How does a binder grip a surface that mixes greasy side chains with charged ones, and offers backbone groups that need partners too? That was the problem posed by this site on a WGR domain-containing protein from Fructobacillus, and the binder was a nanobody. Every structure and outcome here is a computer prediction, untested in the laboratory.

The target: MANEADIRAIVQTIEPLFKKLHNTLYEIILVDIEKKQTINVFFEWGRIGHATISRQVKAVSYRSEQEKASFLKALKAKTPLPISWQ

The starting nanobody: QVQLVESGGGLVQPGGSLRLSCAASGSISSFYTTGWYRQAPGEQRESVASMTGDGDIKYADSVKGRFTISRDNAKNTVALQMNSLKPEDTAVYYCHAMLESGDFYFRYWGQGTQVTVSS

Predicted complex (target, then binder):
Amino acid sequence: MANEADIRAIVQTIEPLFKKLHNTLYEIILVDIEKKQTINVFFEWGRIGHATISRQVKAVSYRSEQEKASFLKALKAKTPLPISWQ
Amino acid sequence: QVQLVESGGGLVQPGGSLRLSCAASGSISSFYTTGWYRQAPGEQRESVASMTGDGDIKYADSVKGRFTISRDNAKNTVALQMNSLKPEDTAVYYCHAMLESGDFYFRYWGQGTQVTVSS
């Protein structure tokens, strides 16, 4: 499945960025660009009470709502990080 | 550094209209996404309307057909026109933006503006 390679790439790209610093929140942010049928995936971090910083770690194409739902389920299974849509 | 300032909230009767405005200050070259969230007491913050820099727009199902997001690039502002307001729309409304700077993206929130829909 295309999702497995994408998930691996996301996790591998996040690993060196996930420094696990004190008083720092970490999250995955998904931005769905429907016109392009693409989910842009961001790794976000920020100190509590401050603006957050993120970096795009992957762009994932989908052909259907079912593929988008499958991607989300697979990503949730491979990371303990909170995931939210923007 | 960027600051977002909301205006336009207030008290309105059911069926009424309000227009929220969000002015961005600081150095902005472009936004990746921007939009409006709301939070009612005891509830989680929810996305109401959002727009990408290239114009992809999304609305929460509960506001479709009643709310319209728009932007004025010359004034560096984003607006939310809210028509046919219902008591269920009562919440604090937050302006939100995700801005690209180099290889990084920064998310900013306004402090919020209260919208109350009541007889």
């Amino acid at each position: 499945m295309a999702n497995e390679a994408d998930i691996r790439a996301i996790v591998q790209t996040i690993e060196p960025l996930f420094k696990k610093l004190h008083n720092t929140l970490y999250e995955i942010i998904l931005v769905d660009i429907e016109k392009k049928q693409t989910i842009n995936v961001f790794f976000e971090w920020g100190r509590i009470g401050h603006a957050t910083i993120s970096r795009q770690v992957k762009a994932v194409s989908y052909r259907s709502e079912q593929e988008k739902a499958s991607f989300l389920k697979a990503l949730k299974a491979k990371t303990p990080l909170p995931i939210s849509w923007q | 550094q960027v600051q977002l300032v909301e205006s336009g909230g207030g008290l309105v009767q059911p069926g009424g209209s309000l227009r929220l405005s969000c002015a961005a200050s600081g150095s902005i070259s472009s936004f990746y996404t921007t939009g409006w969230y709301r939070q009612a007491p005891g509830e989680q913050r929810e996305s109401v309307a959002s727009m990408t820099g290239d114009g992809d727009i999304k609305y929460a199902d509960s506001v479709k057909g009643r709310f319209t997001i728009s932007r004025d690039n010359a004034k560096n502002t984003v607006a939310l026109q809210m028509n046919s307001l219902k008591p269920e729309d009562t919440a604090v409304y937050y302006c939100h933006a995700m801005l690209e700077s180099g290889d990084f993206y920064f998310r900013y929130w306004g402090q919020g503006t209260q919208v109350t829909v009541s007889s």

Numbering runs sequentially along each chain, without an antibody scheme. At the outset, the nanobody's CDR3 loop lay along the target strand carrying T52 to R55, CDR1 met target V31 and F42, and CDR2 faced the charged stretch from target D32 to K36. Each variant was built on, and compared with, the best design so far, called the reference.

## Variant 1

We begin with H96Y and R107F in CDR3. H96 had hydrogen-bonded to target Q86, while R107 had formed a salt bridge with target E44 and paired backbones with target T52. Predicted binding was weaker, and no reliable pose emerged. Two aromatic rings may have suited this polar corner poorly, though their effects could not be separated.

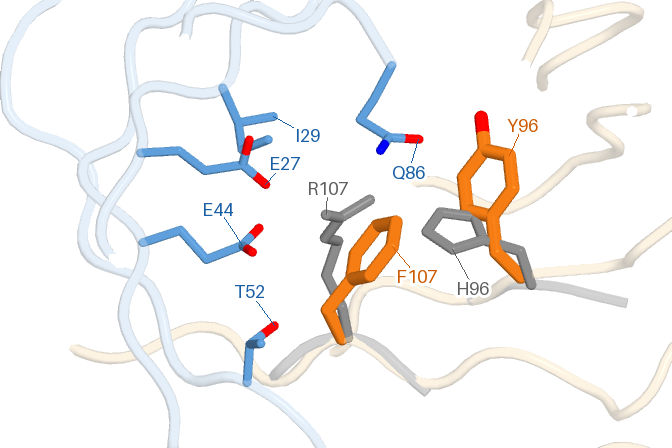
R107F and H96Y near target E44, T52 and Q86, with old side chains gray, new ones orange and target residues blue. Here and below, any dashes link polar atoms that lie close in one sampled model; the description keeps to bonds found in a majority of the models.

## Variant 2

Next came Y32V in CDR1 and F104Y in CDR3. Y32 had touched target V31 and F42 and hydrogen-bonded to N40; F104 had rested against target W45, I53 and R55. Predicted affinity was lower, with the nanobody's placement uncertain. Either mutation, or the combination, could have been responsible.

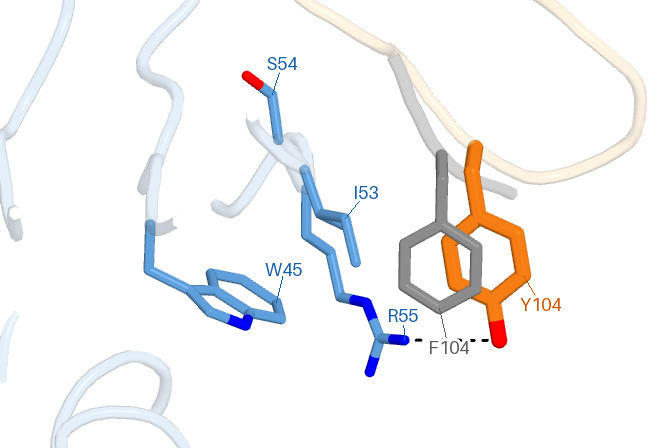
F104Y beside target W45, I53 and R55.

## Variant 3

Here F104Y was paired with R107G, changing the ring against target W45, I53 and R55 and removing the arginine that reached target E44. Predicted binding was far stronger, and this became the reference.

Y104 kept the same neighbors, and G107 still hydrogen-bonded to target T52 through its backbone. Nanobody T33 and H96 let go of target Q86, while Y37 came against it. The salt bridge was evidently dispensable here, but the contacts did not explain so large a gain.

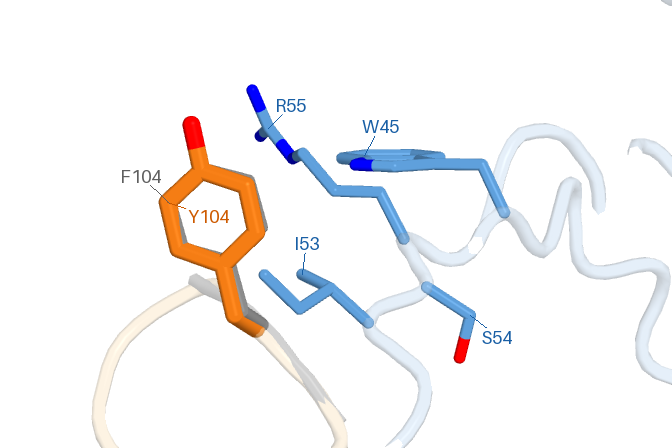
F104Y with target W45, I53, S54 and R55.

## Variant 4

Y105F and F106V changed adjacent CDR3 rings. Y105 had lain on target F42 and paired backbones with S54, and F106 had leaned on target I53. Predicted affinity fell sharply.

F105 preserved both interactions, but V106 only grazed target A51 and T52, and nanobody Y104 lost target W45. Looser packing along the loop may have hurt in this background.

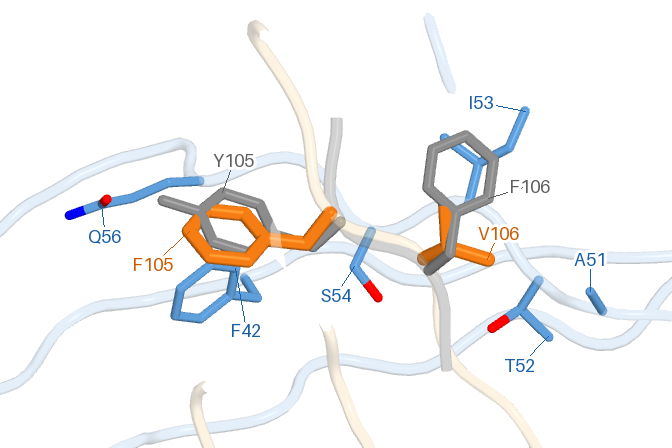
Y105F and F106V near target F42, I53 and S54.

## Variant 5

This variant combined T33S, at a CDR1 residue touching target V31, with Y105F, at the ring on target F42. Predicted binding was much weaker, and no dependable pose was found. Removing just a methyl and a hydroxyl had a large effect, with no contacts to show why.

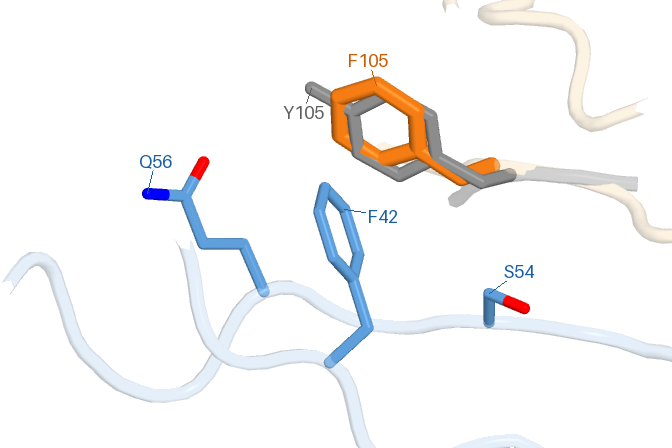
Y105F beside target F42, S54 and Q56.

## Variant 6

T33S was then joined by S101R in CDR3. T33 had touched target V31, whereas S101 had no lasting partner. The result was far lower predicted affinity.

S33 hydrogen-bonded to target Q86, and R101 found nothing to hold. The pose shifted and nanobody Y32 left target V31, so a less favorable seating may have been the cost.

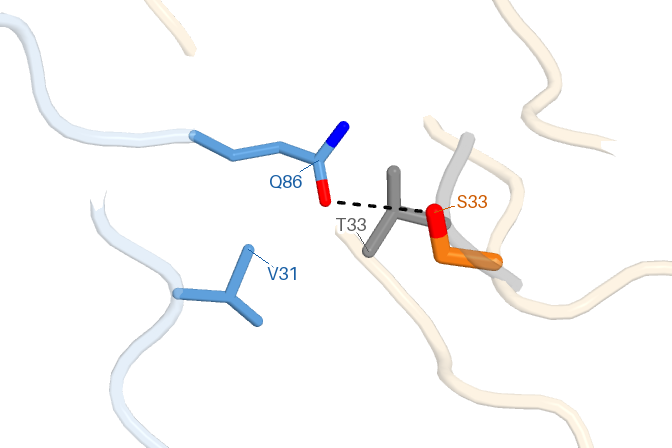
T33S with target V31 and Q86.

## Variant 7

F106V shortened the side chain on target I53, and G107R returned arginine to the position whose backbone bonded to target T52. Predicted binding was stronger, making this the reference.

V106 only brushed target A51 and T52. R107 kept the backbone pairing, regained the salt bridge to target E44 and hydrogen-bonded to Q86, which nanobody T33 and S47 also contacted. That polar network plausibly helped, although glycine had served well earlier and neither mutation was tested alone.

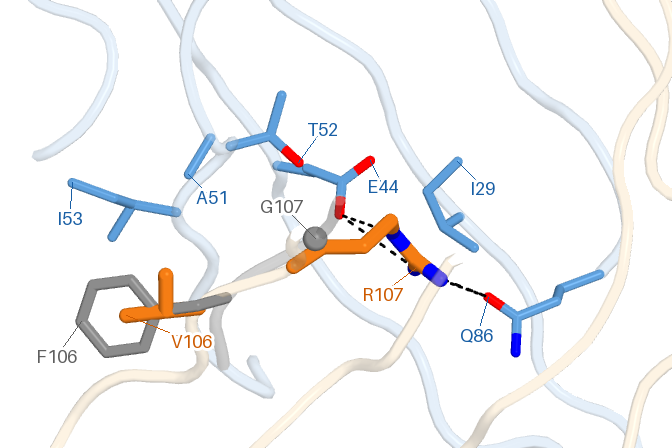
G107R and F106V near target E44, T52, I53 and Q86.

## Variant 8

D103L, Y104D and Y105D rewrote the middle of CDR3. D103 had bonded through its backbone to target R55, Y104 had covered target W45, I53 and R55, and Y105 had met target F42 and S54. Predicted affinity dropped steeply, leaving no credible pose. Carboxylates are costly to strip of water, and probably made poor partners for these largely nonpolar patches.

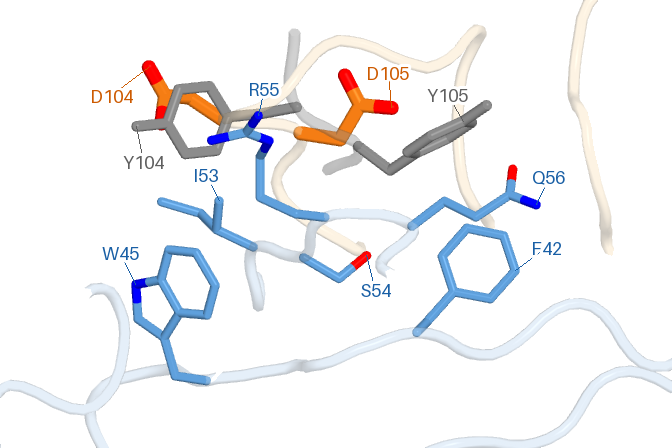
Y104D and Y105D, laid onto the earlier design's pose, near target F42, W45, I53 and R55.

## Variant 9

Y32V and Y104Q replaced two tyrosines, the first contacting target N40 and F42, the second target W45, I53 and R55. Predicted binding was essentially unchanged, so the reference stayed.

V32 scarcely reached target F42, and Q104 scarcely reached I53. Meanwhile, nanobody T33 picked up target V31, and Y37 moved from target Q86 to E27. These contacts may have compensated; neither ring appeared indispensable.

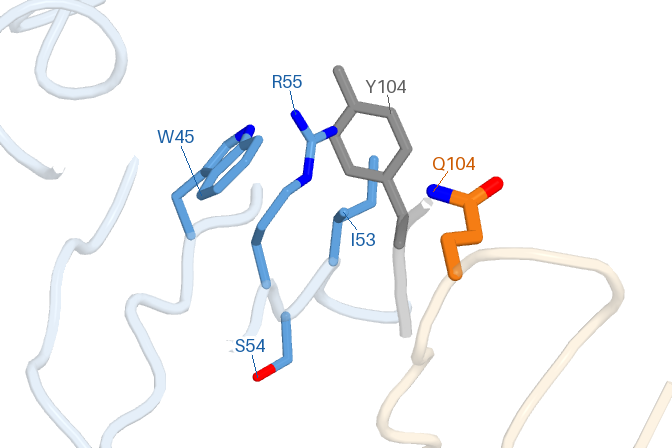
Y104Q beside target W45, I53 and R55.

## Variant 10

Y104S removed the ring from target W45, I53 and R55, while R107K exchanged the positive group bonded to target E44 and Q86. This time predicted affinity was much lower.

K107 reproduced arginine's interactions, whereas S104 offered only a hydrogen bond to target R55. Lost packing was one possible cause, but glutamine had been tolerated with little packing, so the lysine could not be cleared.

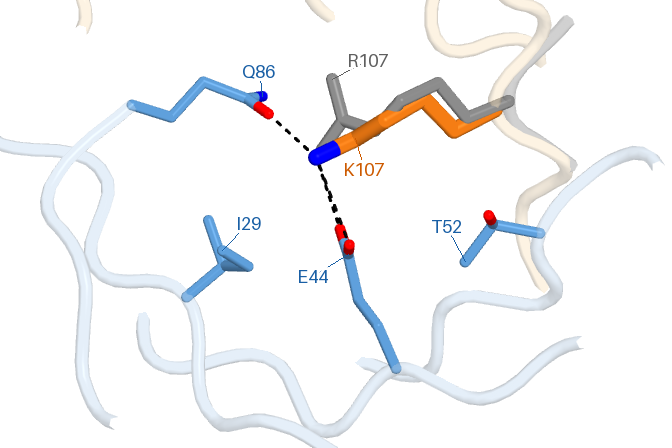
R107K with target E44, T52 and Q86.

## Variant 11

G55E altered a CDR2 residue with no regular target partner, and H96Y one that just brushed target Q86. Predicted affinity held about level, and neither mutation was kept.

E55 remained unengaged. Y96 packed and hydrogen-bonded with target Q86, but nanobody T33 and Y37 lost their packing there, suggesting a simple exchange of partners. This tolerance cast more suspicion on R107F in variant 1.

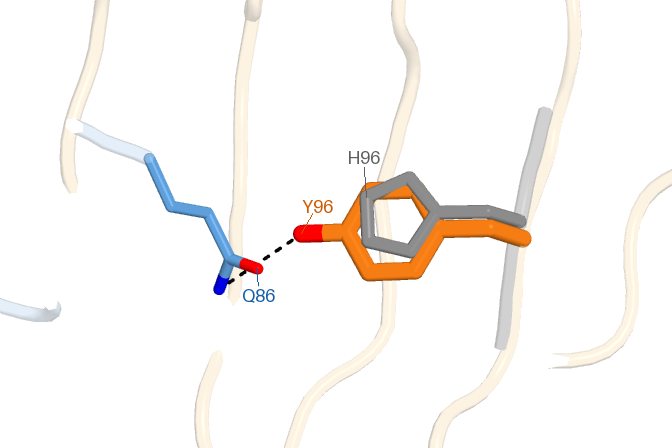
H96Y beside target Q86.

## Variant 12

Now T33S, G53S and Y105F came together. T33 had contacted target Q86, G53 in CDR2 had no consistent partner, and Y105 had engaged target F42 and S54. Predicted binding strengthened, and all three were carried forward.

S33 retained the hydrogen bond and F105 both interactions. S53 made no stable contact, yet nearby nanobody T52 gained target I33, and D54 bonded through its backbone to target K35. Serine may have steadied CDR2. Still, the contrast with variant 5 could also have reflected the different residues at nanobody positions 106 and 107.

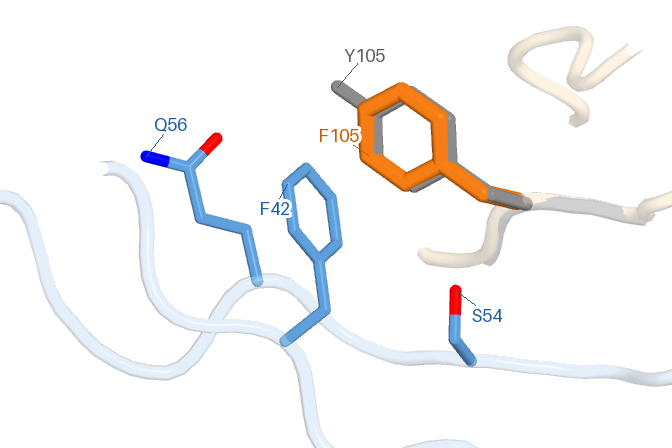
Y105F with target F42, S54 and Q56.

## Variant 13

H96N and F105N put asparagines where histidine had skimmed target Q86 and phenylalanine had met target F42 and S54. There was no appreciable change in predicted binding, and the reference stood.

N96 had no persistent contact. N105 lost target F42 but packed against S54 and kept the backbone pairing, which perhaps mattered more than the ring. Nanobody W109 gained a hydrogen bond to target T52, while CDR2 lost contacts with target I33 and E34.

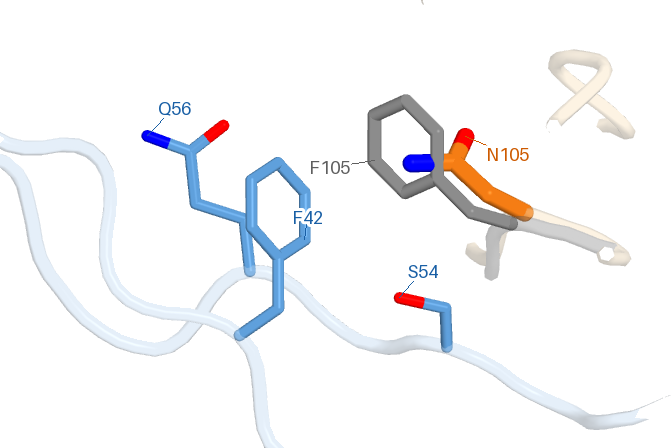
F105N near target F42 and S54.

## Variant 14

The mutations here were T52G in CDR2 and Y104I and Y108V in CDR3. The old side chains had touched, respectively, target I33, the target patch of W45, I53 and R55, and target A51. Predicted binding weakened greatly, with no trustworthy pose. Trimming three contacts at once may have removed too much support.

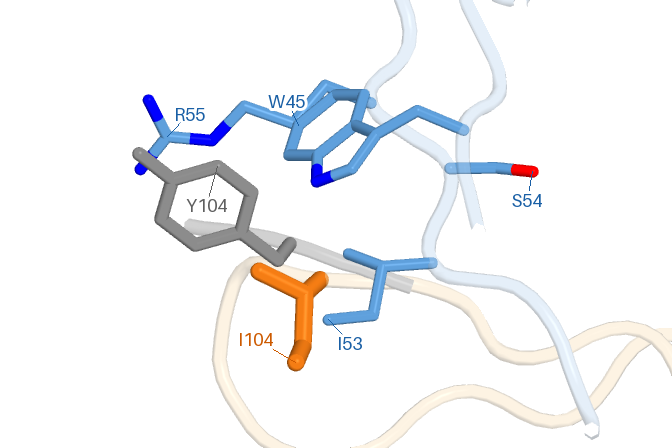
Y104I beside target W45, I53 and R55.

## Variant 15

R107Y and Y108R swapped neighbors: the arginine bonded to target E44, T52 and Q86, and the tyrosine resting on target A51. Predicted affinity was far lower, and the binding geometry was unresolved. As in variant 1, a ring at 107 may have fitted badly among polar groups, though again it came with another mutation.

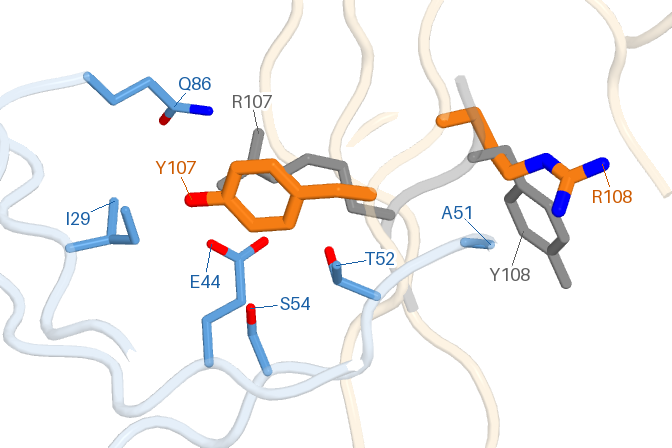
R107Y and Y108R near target E44, A51, T52 and Q86.

## Variant 16

Y32R replaced the ring contacting target N40 and F42, and T52I enlarged the side chain against target I33. Much weaker predicted binding followed.

R32 found no steady partner, I52 merely skimmed target V31, and nanobody D54 and D56 lost contacts with target K35 and I33. Since valine had been tolerated at 32, the added charge or a disturbed CDR2 seemed likelier causes than the missing ring.

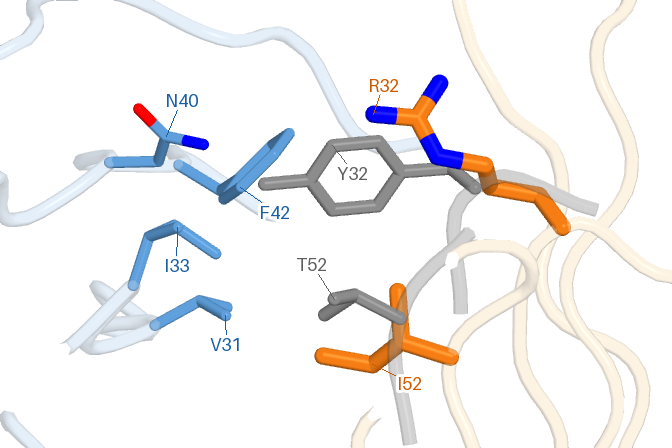
Y32R and T52I near target V31, I33, N40 and F42.

## Variant 17

D56R reversed a CDR2 charge that lay against target I33 and E34 and bonded to the backbone of E34 and K35. F105D replaced the ring at target F42 and S54. Predicted affinity plunged, and no convincing pose remained.

Arginine might have relieved repulsion from target E34, but probably sacrificed the backbone bonds. Neutral asparagine had been tolerated at 105, so aspartate's charge was also suspect.

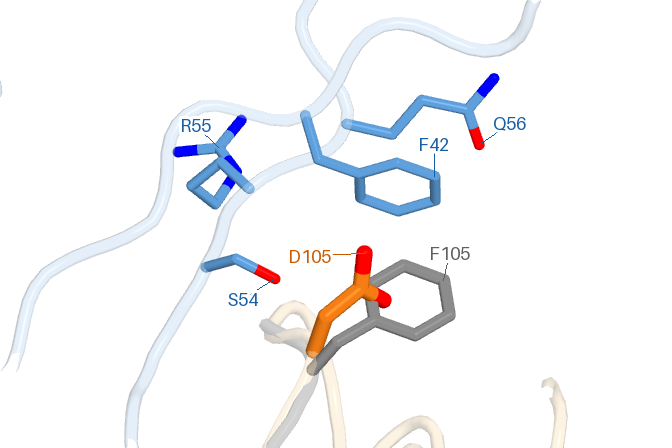
F105D, laid onto the earlier design's pose, near target F42, S54 and R55.

## What the predictions favored

The best design was variant 12: QVQLVESGGGLVQPGGSLRLSCAASGSISSFYSTGWYRQAPGEQRESVASMTSDGDIKYADSVKGRFTISRDNAKNTVALQMNSLKPEDTAVYYCHAMLESGDYFVRYWGQGTQVTVSS

It carried T33S, G53S, F104Y, Y105F and F106V, with arginine restored at 107. Its modelled interface was confident, and its predicted binding far stronger than at the start.

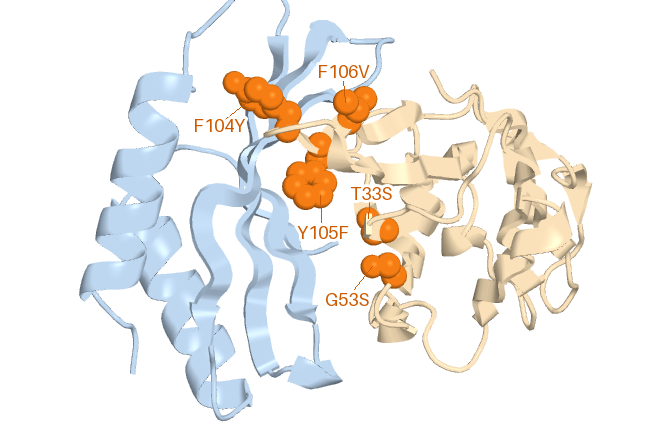
The whole final complex, with the target pale blue, the nanobody pale orange and side chains that differ from the start as orange spheres.

The predictions favored a CDR3 whose backbone paired with target S54 and T52 through positions 105 and 107. They favored tyrosine at 104 against target W45, I53 and R55, an uncharged residue at 105 beside target F42, and arginine at 107 reaching target E44 and Q86, although glycine also served. Valine sufficed at 106 alongside that arginine.

Around this core, the best design placed nanobody Y32 and M98 on target F42, small polar S33 at target Q86, and T52 on target I33. Nanobody D56 held the target's backbone, and K58 paired with target D32 and E34.

The predictions argued against aspartate at 104 or 105, rings at 107, arginine at 32 or 56, and stripping several packing residues together. Because mutations always came in groups, these preferences remained inferences, and even conservative changes needed judging in context.